# Substitutions in a nanobody against a cullin N-terminal domain-containing protein

The target is a cullin N-terminal domain-containing protein from Rotaria sp. Silwood1.

Target sequence: MLDIYKEYFEAPFVQDSAKFYQREATTFINENPINEYLRWVAQCLVDEENRIKSYLHPSTLEPILKILDNVLIRDNLDRILDEAEFLFNNSRNQGEHVSIIHSPIIALRIRFCALMPKQINVARSVL

Starting nanobody, numbered sequentially along the chain: QVQLQESGGGLVQPGGSLRLSCAASGTIVSKYPMGWYRQAPGKERELVASIYVNGKTQYAESVEGRFTISRDNVKNTLYLQMNSLKPEDTAMYYCRDRNSSSWGQGTQVTVSS

The two are predicted to dock like this:
Amino acid sequence: MLDIYKEYFEAPFVQDSAKFYQREATTFINENPINEYLRWVAQCLVDEENRIKSYLHPSTLEPILKILDNVLIRDNLDRILDEAEFLFNNSRNQGEHVSIIHSPIIALRIRFCALMPKQINVARSVL
Amino acid sequence: QVQLQESGGGLVQPGGSLRLSCAASGTIVSKYPMGWYRQAPGKERELVASIYVNGKTQYAESVEGRFTISRDNVKNTLYLQMNSLKPEDTAMYYCRDRNSSSWGQGTQVTVSS
């Protein structure tokens, strides 16, 4: 029952989510300021957690959060850290810019991604 | 290998205008966000203006209404039009491909009587 869910639904779902978010992130980060990108990332995390809690088996939460961290944060980490530095040094930005950088959730995720290597083949480990 | 060559700086009186140019190679000025930065003596480098892939622009509050960032995709060149220059605009100006950590040598802008 759970093995069937993981193999036939969860694993493909995680892979499709990675492709979707990779495409969306590439477009968004190139068309918007980094503070708007980070706001979008924060919203994606909330939305996916809510979707999983509402509709999916709890086992899907960790693989999806790892994909979001890898695709939205770790793969763009150099740009995020560089842009955050300039936002901090240019304190004339709007309060929302400062708030999103100081958000406990986003700040924790950025620190986690900077300290932890990218996780590979999470979907394969279900067997 | 992103290479950026800034030019167009110089000495100008307050209220004057300059147009800075940034010739790019190893990148395409419309492919990634581009920015102009400046660094005055004894101060940290600051972002002055950005242009994003979709053409959206953003400016530092100190230059908004006076500076205009633009690009020419045919010449692969980024521009900064600086009007109503003030002594506090005196700095070394740098362009940057914001997908890269590379910096050029910059062009000096000096605003004085």

All structures and outcomes here are predictions from a structural model, and none has been measured.

## Round 1: R96K, R98Q

What happens when two arginines in the binder's CDR3 loop change through R96K and R98Q?

Result: Computed binding goes down, and the starting nanobody remains the parent sequence. R96 and R98 form salt bridges with target D82 and E83, respectively. Lysine keeps a positive charge and glutamine does not, but the variant cannot be placed reliably, so its contacts are unknown.

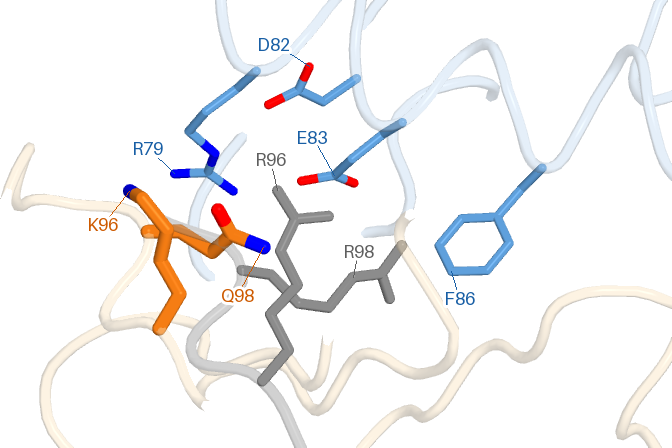
R96K and R98Q, with old side chains in gray, new ones in orange, and target R79, D82, E83 and F86 in blue. Here and below, any dashes link polar atoms that lie close in one sampled model; the discussion ignores those that don't recur across predictions.

## Round 2: S101G

What does S101G, further along CDR3, do?

Result: Computed binding goes up, and S101G joins the parent sequence. Neither serine nor glycine makes lasting contact with the target, so the contacts do not explain the gain.

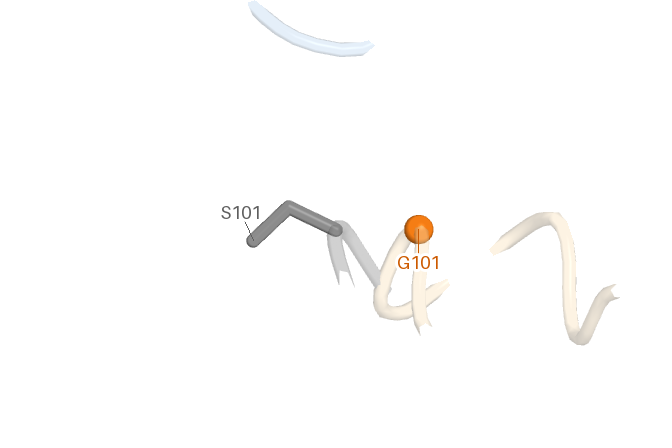
S101G, with no target residue near enough to draw.

## Round 3: N54V, K56Y, R98E

How do N54V and K56Y in CDR2 fare alongside R98E?

Result: Computed binding drops sharply, and none is kept. In the parent sequence, N54 rests against target E31, K56 grazes target E31 to P33, and R98 pairs with target E83. The variant has no dependable binding position. Glutamate at 98 may repel E83, though its effect is not isolated.

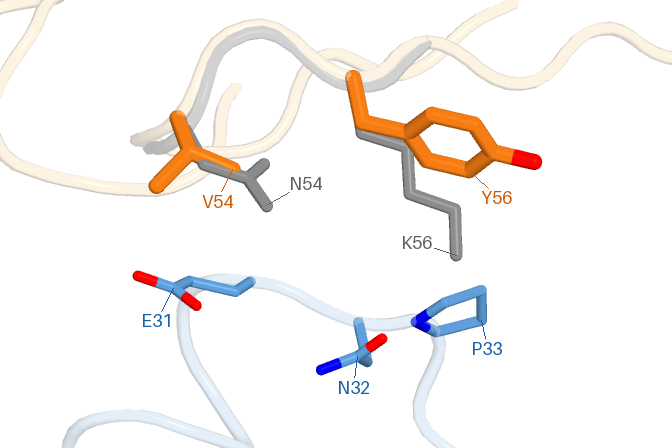
N54V and K56Y laid onto the earlier pose, beside target E31, N32 and P33.

## Round 4: R96K, R98V

What if R96K is paired with R98V?

Result: Computed binding rises, and both substitutions are carried forward. K96 keeps the salt bridge to target D82. V98 gives up the bridge to target E83 and instead lies against target R79 and E83, probably suiting the nonpolar stems of these helix residues. The contrast with round 1 suggests that valine fits better than glutamine, although S101G is now present too.

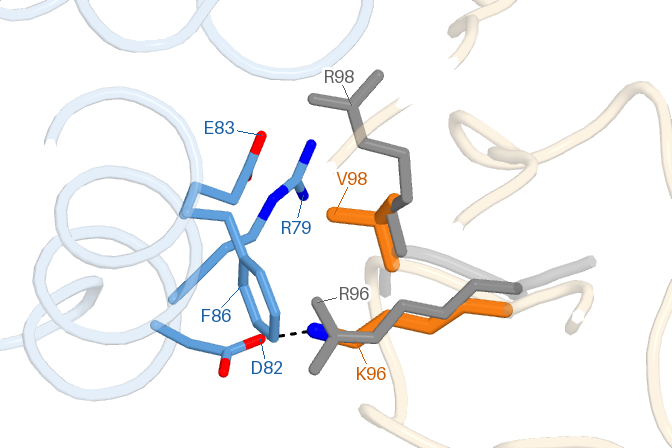
R96K and R98V near target R79, D82, E83 and F86.

## Round 5: Y52T

What is the effect of Y52T in CDR2?

Result: Computed binding falls steeply, so tyrosine stays. Y52 spreads across target N30, E31, N32 and P33, where a helix gives way to a loop. Threonine is probably too short to cover that stretch, and no convincing complex emerges.

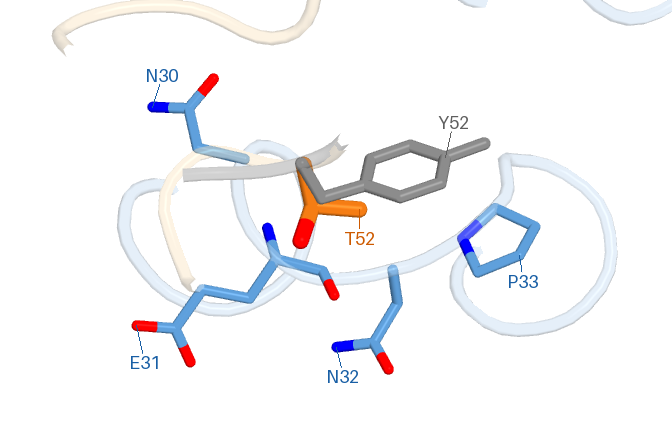
Y52T laid onto the earlier pose, with target N30 to P33.

## Round 6: Y52V

How does the nonpolar alternative Y52V compare with the parent sequence?

Result: Computed binding goes far down, and the substitution is dropped. The tyrosine's contacts with target N30 to P33 give way to an uncertain placement. Valine is about the size of threonine, so making a small side chain hydrophobic apparently cannot replace the ring.

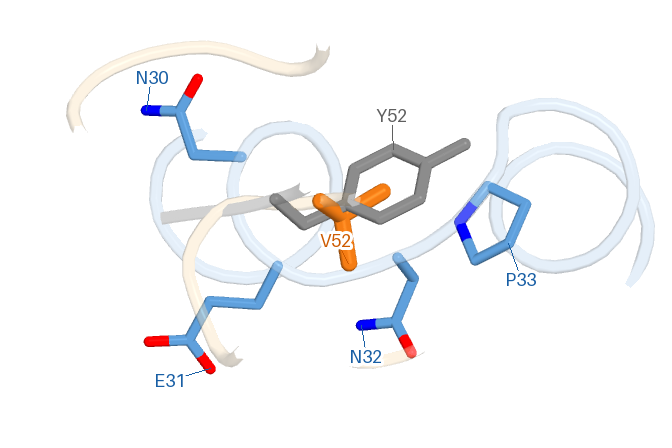
Y52V beside target N30, E31, N32 and P33.

## Round 7: Y52F, K56D

What follows from combining Y52F with K56D?

Result: There is a large fall in computed binding, and neither is retained. Phenylalanine keeps the ring that covers target N30 to P33 but lacks the hydroxyl. Aspartate replaces a lysine that hydrogen-bonds to target N32, bringing negative charge toward an acidic region. The variant's position is unresolved, and either change could be responsible.

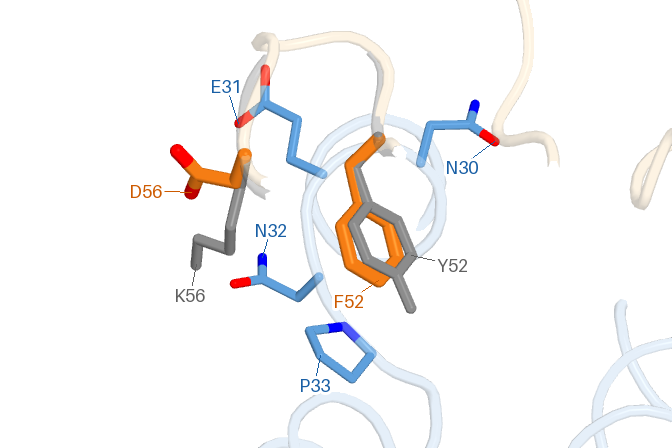
Y52F and K56D laid onto the earlier pose, near target N30 to P33.

## Round 8: Y32F, Y52R

How does the binder respond to Y32F in CDR1 together with Y52R?

Result: Computed binding goes down heavily, leaving the parent sequence unchanged. Binder Y32 only brushes target N30, while Y52 lies along target N30 to P33. Exchanging that ring for flexible, charged arginine seems the likelier cause, but there is no trustworthy complex to inspect.

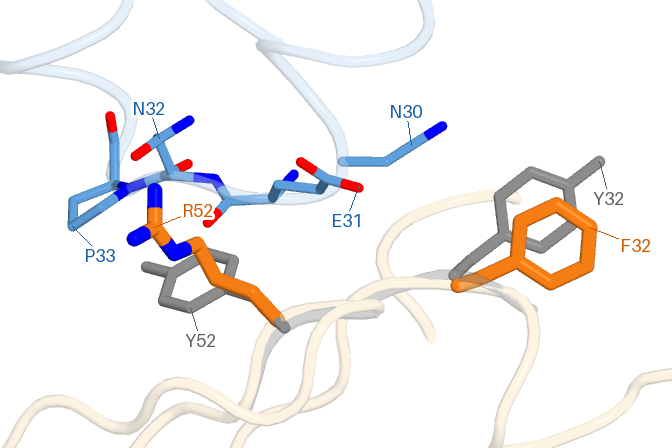
Y32F and Y52R laid onto the earlier pose, with target N30 to P33.

## Round 9: Y32I, Y52P, K56N

What do Y32I, Y52P and K56N do as a group?

Result: They send computed binding far down and are discarded. They replace the side chains that skim target N30, cover N30 to P33 and hydrogen-bond to N32, and no clear arrangement results. Proline may also distort CDR2, though the effects cannot be separated.

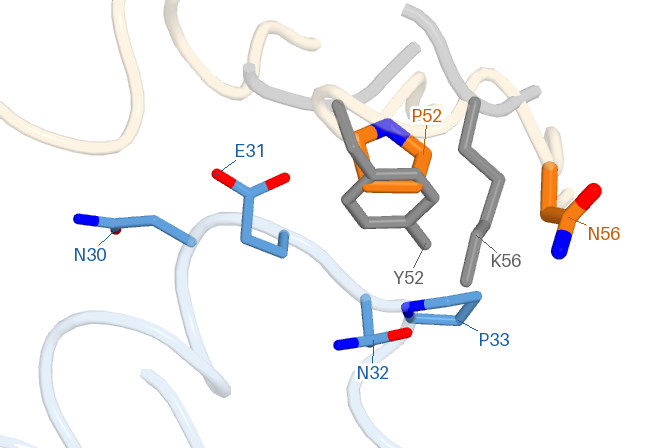
Y52P and K56N beside target N30 to P33.

## Round 10: V98W

What happens with V98W in CDR3?

Result: Computed binding declines sharply, so valine remains. Tryptophan still touches target R79 and E83, but the binder shifts. Binder Y37 loses target F86, which now meets binder A60. Binder Y52 gains a hydrogen bond to target E83, and binder E44 comes near the like-charged target E85. The indole ring seems too bulky for the original arrangement.

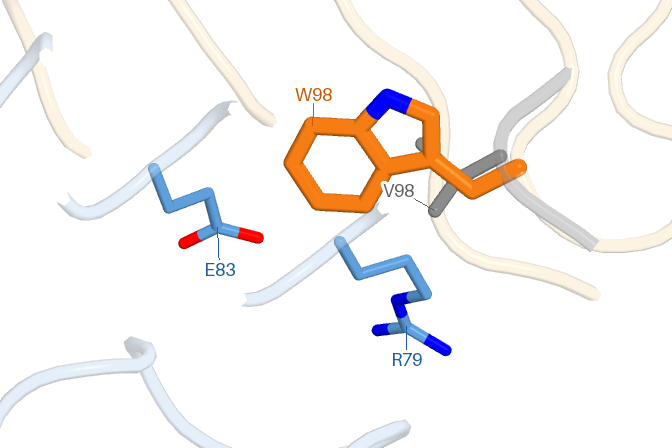
V98W with target R79 and E83, the old binder laid onto the new pose.

## Round 11: V53A, K56R, Q58L

What comes of making V53A, K56R and Q58L in CDR2?

Result: Computed binding goes up, and all three enter the parent sequence. Like valine, A53 sits against target N30 and shares a backbone hydrogen bond with it. R56 keeps the hydrogen bond to target N32, while adding contact with target P33 and a salt bridge to target E36. L58 meets target P33 as glutamine does, now with a nonpolar side chain.

Elsewhere, binder K96 gains a salt bridge to target E83, and hydrogen bonds join binder N99 to target R79 and the binder's L47 backbone to target N90. Arginine's reach and leucine's match to proline plausibly help, but no single substitution can take the credit.

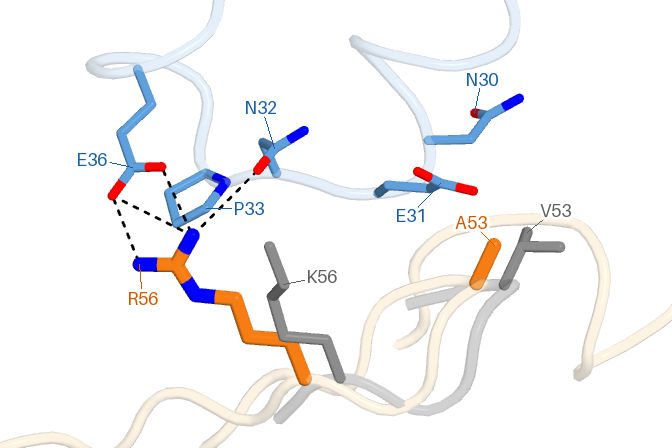
V53A and K56R with target N30 to P33 and E36.

## Round 12: P33V, Y52Q, L58F

How does P33V in the binder's CDR1 fare with Y52Q and L58F?

Result: Computed binding drops a long way, and the parent sequence stands. Binder P33 touches target N30 and R79, spanning both parts of the site, while Y52 and L58 share target P33. The variant cannot be positioned with confidence. Given rounds 5 and 6, losing the ring at 52 could be enough to explain this.

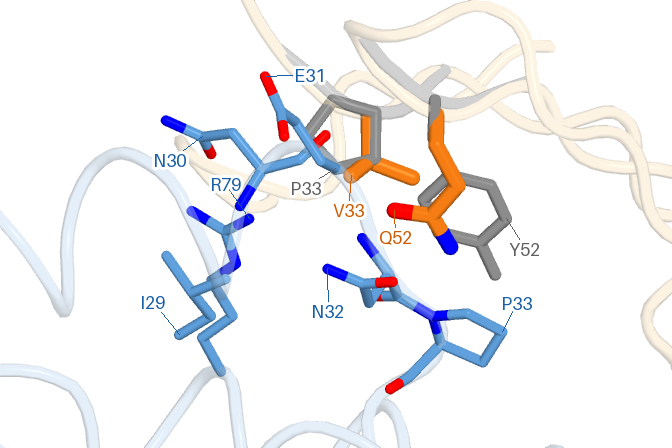
P33V and Y52Q laid onto the earlier pose, with target I29 to P33 and R79.

## Round 13: P33E, Y52S

What about P33E with Y52S?

Result: A steep drop in computed binding rules the pair out. Glutamate could in principle pair with target R79, which the binder's proline touches, but no reliable complex supports this. Serine probably leaves much of target N30 to P33 uncovered.

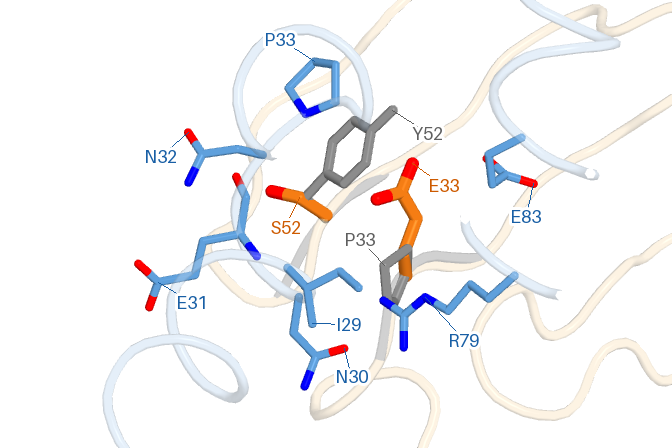
P33E and Y52S laid onto the earlier pose, near target I29 to P33, R79 and E83.

## Round 14: Y52W

What does Y52W do on its own?

Result: Computed binding goes down, and tyrosine is kept. Tryptophan preserves the contacts with target N30 to P33 and adds a hydrogen bond to the target's N32 backbone, so the contacts do not account for the loss. The fall is smaller than with threonine or valine, suggesting that an aromatic ring matters here.

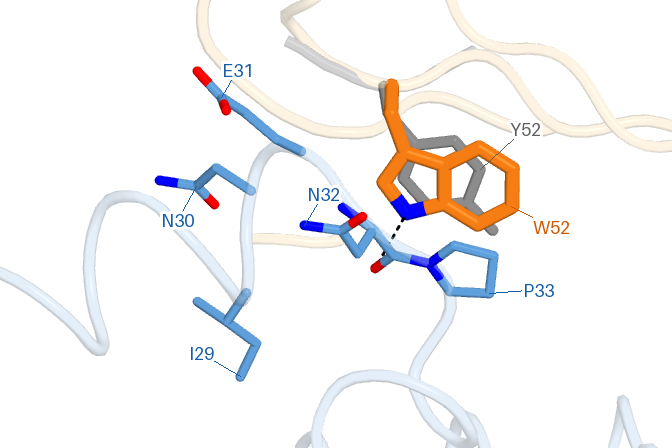
Y52W beside target I29 to P33.

## Round 15: Y32L, P33F

How do the neighboring CDR1 substitutions Y32L and P33F perform?

Result: Computed binding goes far down, and both are set aside. Binder Y32 has only glancing contact with target N30, whereas binder P33 nestles against target N30 and R79. The new contacts are uncertain, but phenylalanine may crowd that spot, or the loop may depend on proline's rigidity.

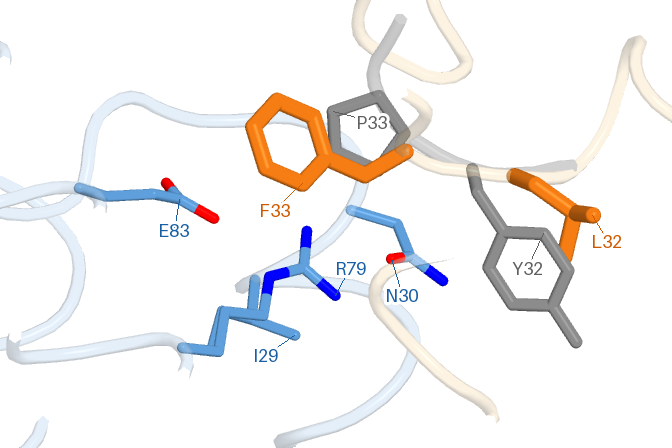
Y32L and P33F near target I29, N30, R79 and E83.

## Round 16: K31S, Y52N, K96R

What if K31S, Y52N and K96R alter all three CDRs?

Result: Computed binding falls greatly, and none is adopted. In the parent sequence, K31 scarcely reaches target N30, Y52 covers target N30 to P33, and K96 bridges target D82 and E83. The variant finds no settled position. Loss of the ring is a likely cause, though the other changes may contribute.

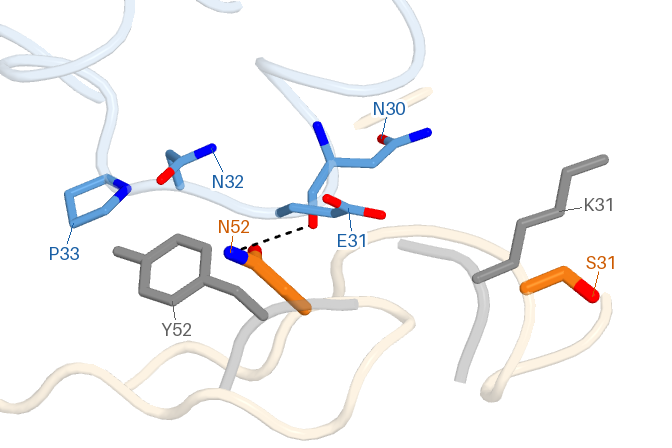
K31S and Y52N with target N30 to P33.

## Round 17: Y32F

What is the effect of Y32F alone?

Result: Computed binding holds about level, and the parent sequence keeps tyrosine. Either ring just skims target N30, so the hydroxyl appears dispensable. This points to Y52R as the main cause of the fall in round 8.

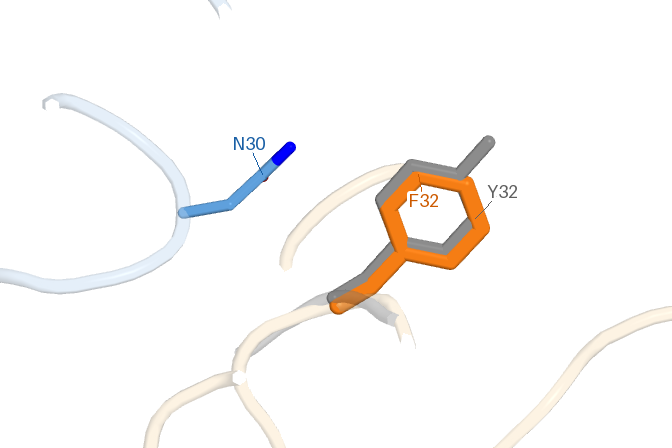
Y32F beside target N30.

## What does this target want from a binder?

The best design carries V53A, K56R, Q58L, R96K, R98V and S101G. Its computed binding is far above that of the starting nanobody, and its interface is predicted with moderate confidence.

Best sequence: QVQLQESGGGLVQPGGSLRLSCAASGTIVSKYPMGWYRQAPGKERELVASIYANGRTLYAESVEGRFTISRDNVKNTLYLQMNSLKPEDTAMYYCKDVNSGSWGQGTQVTVSS

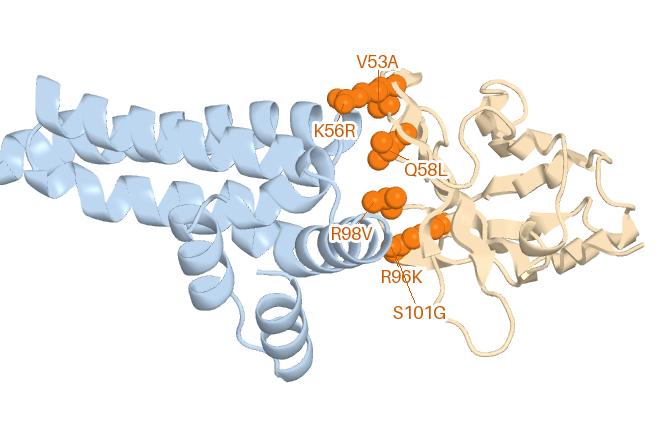
The whole final complex, with the target pale blue, the binder pale orange and the side chains that differ from the start as orange spheres.

Around target N30 to E36, the predictions favor tyrosine at binder position 52, supported by a backbone hydrogen bond from 53, a long positive side chain at 56 and leucine at 58. Binder P33 links this patch to target R79.

Along the target helix from R79 to N90, they favor a positive residue at binder position 96 to meet D82 and E83, and a compact nonpolar one at 98. Binder framework residues Y37, R45 and W103 gather around target F86. Glycine at binder position 101 helps without steady contact.

The predictions argue against replacing binder Y52, especially with a small side chain, and against tryptophan's bulk at 98. Acidic residues at 56 or 98 and replacements for binder P33 also look unfavorable, although these appear only alongside other substitutions.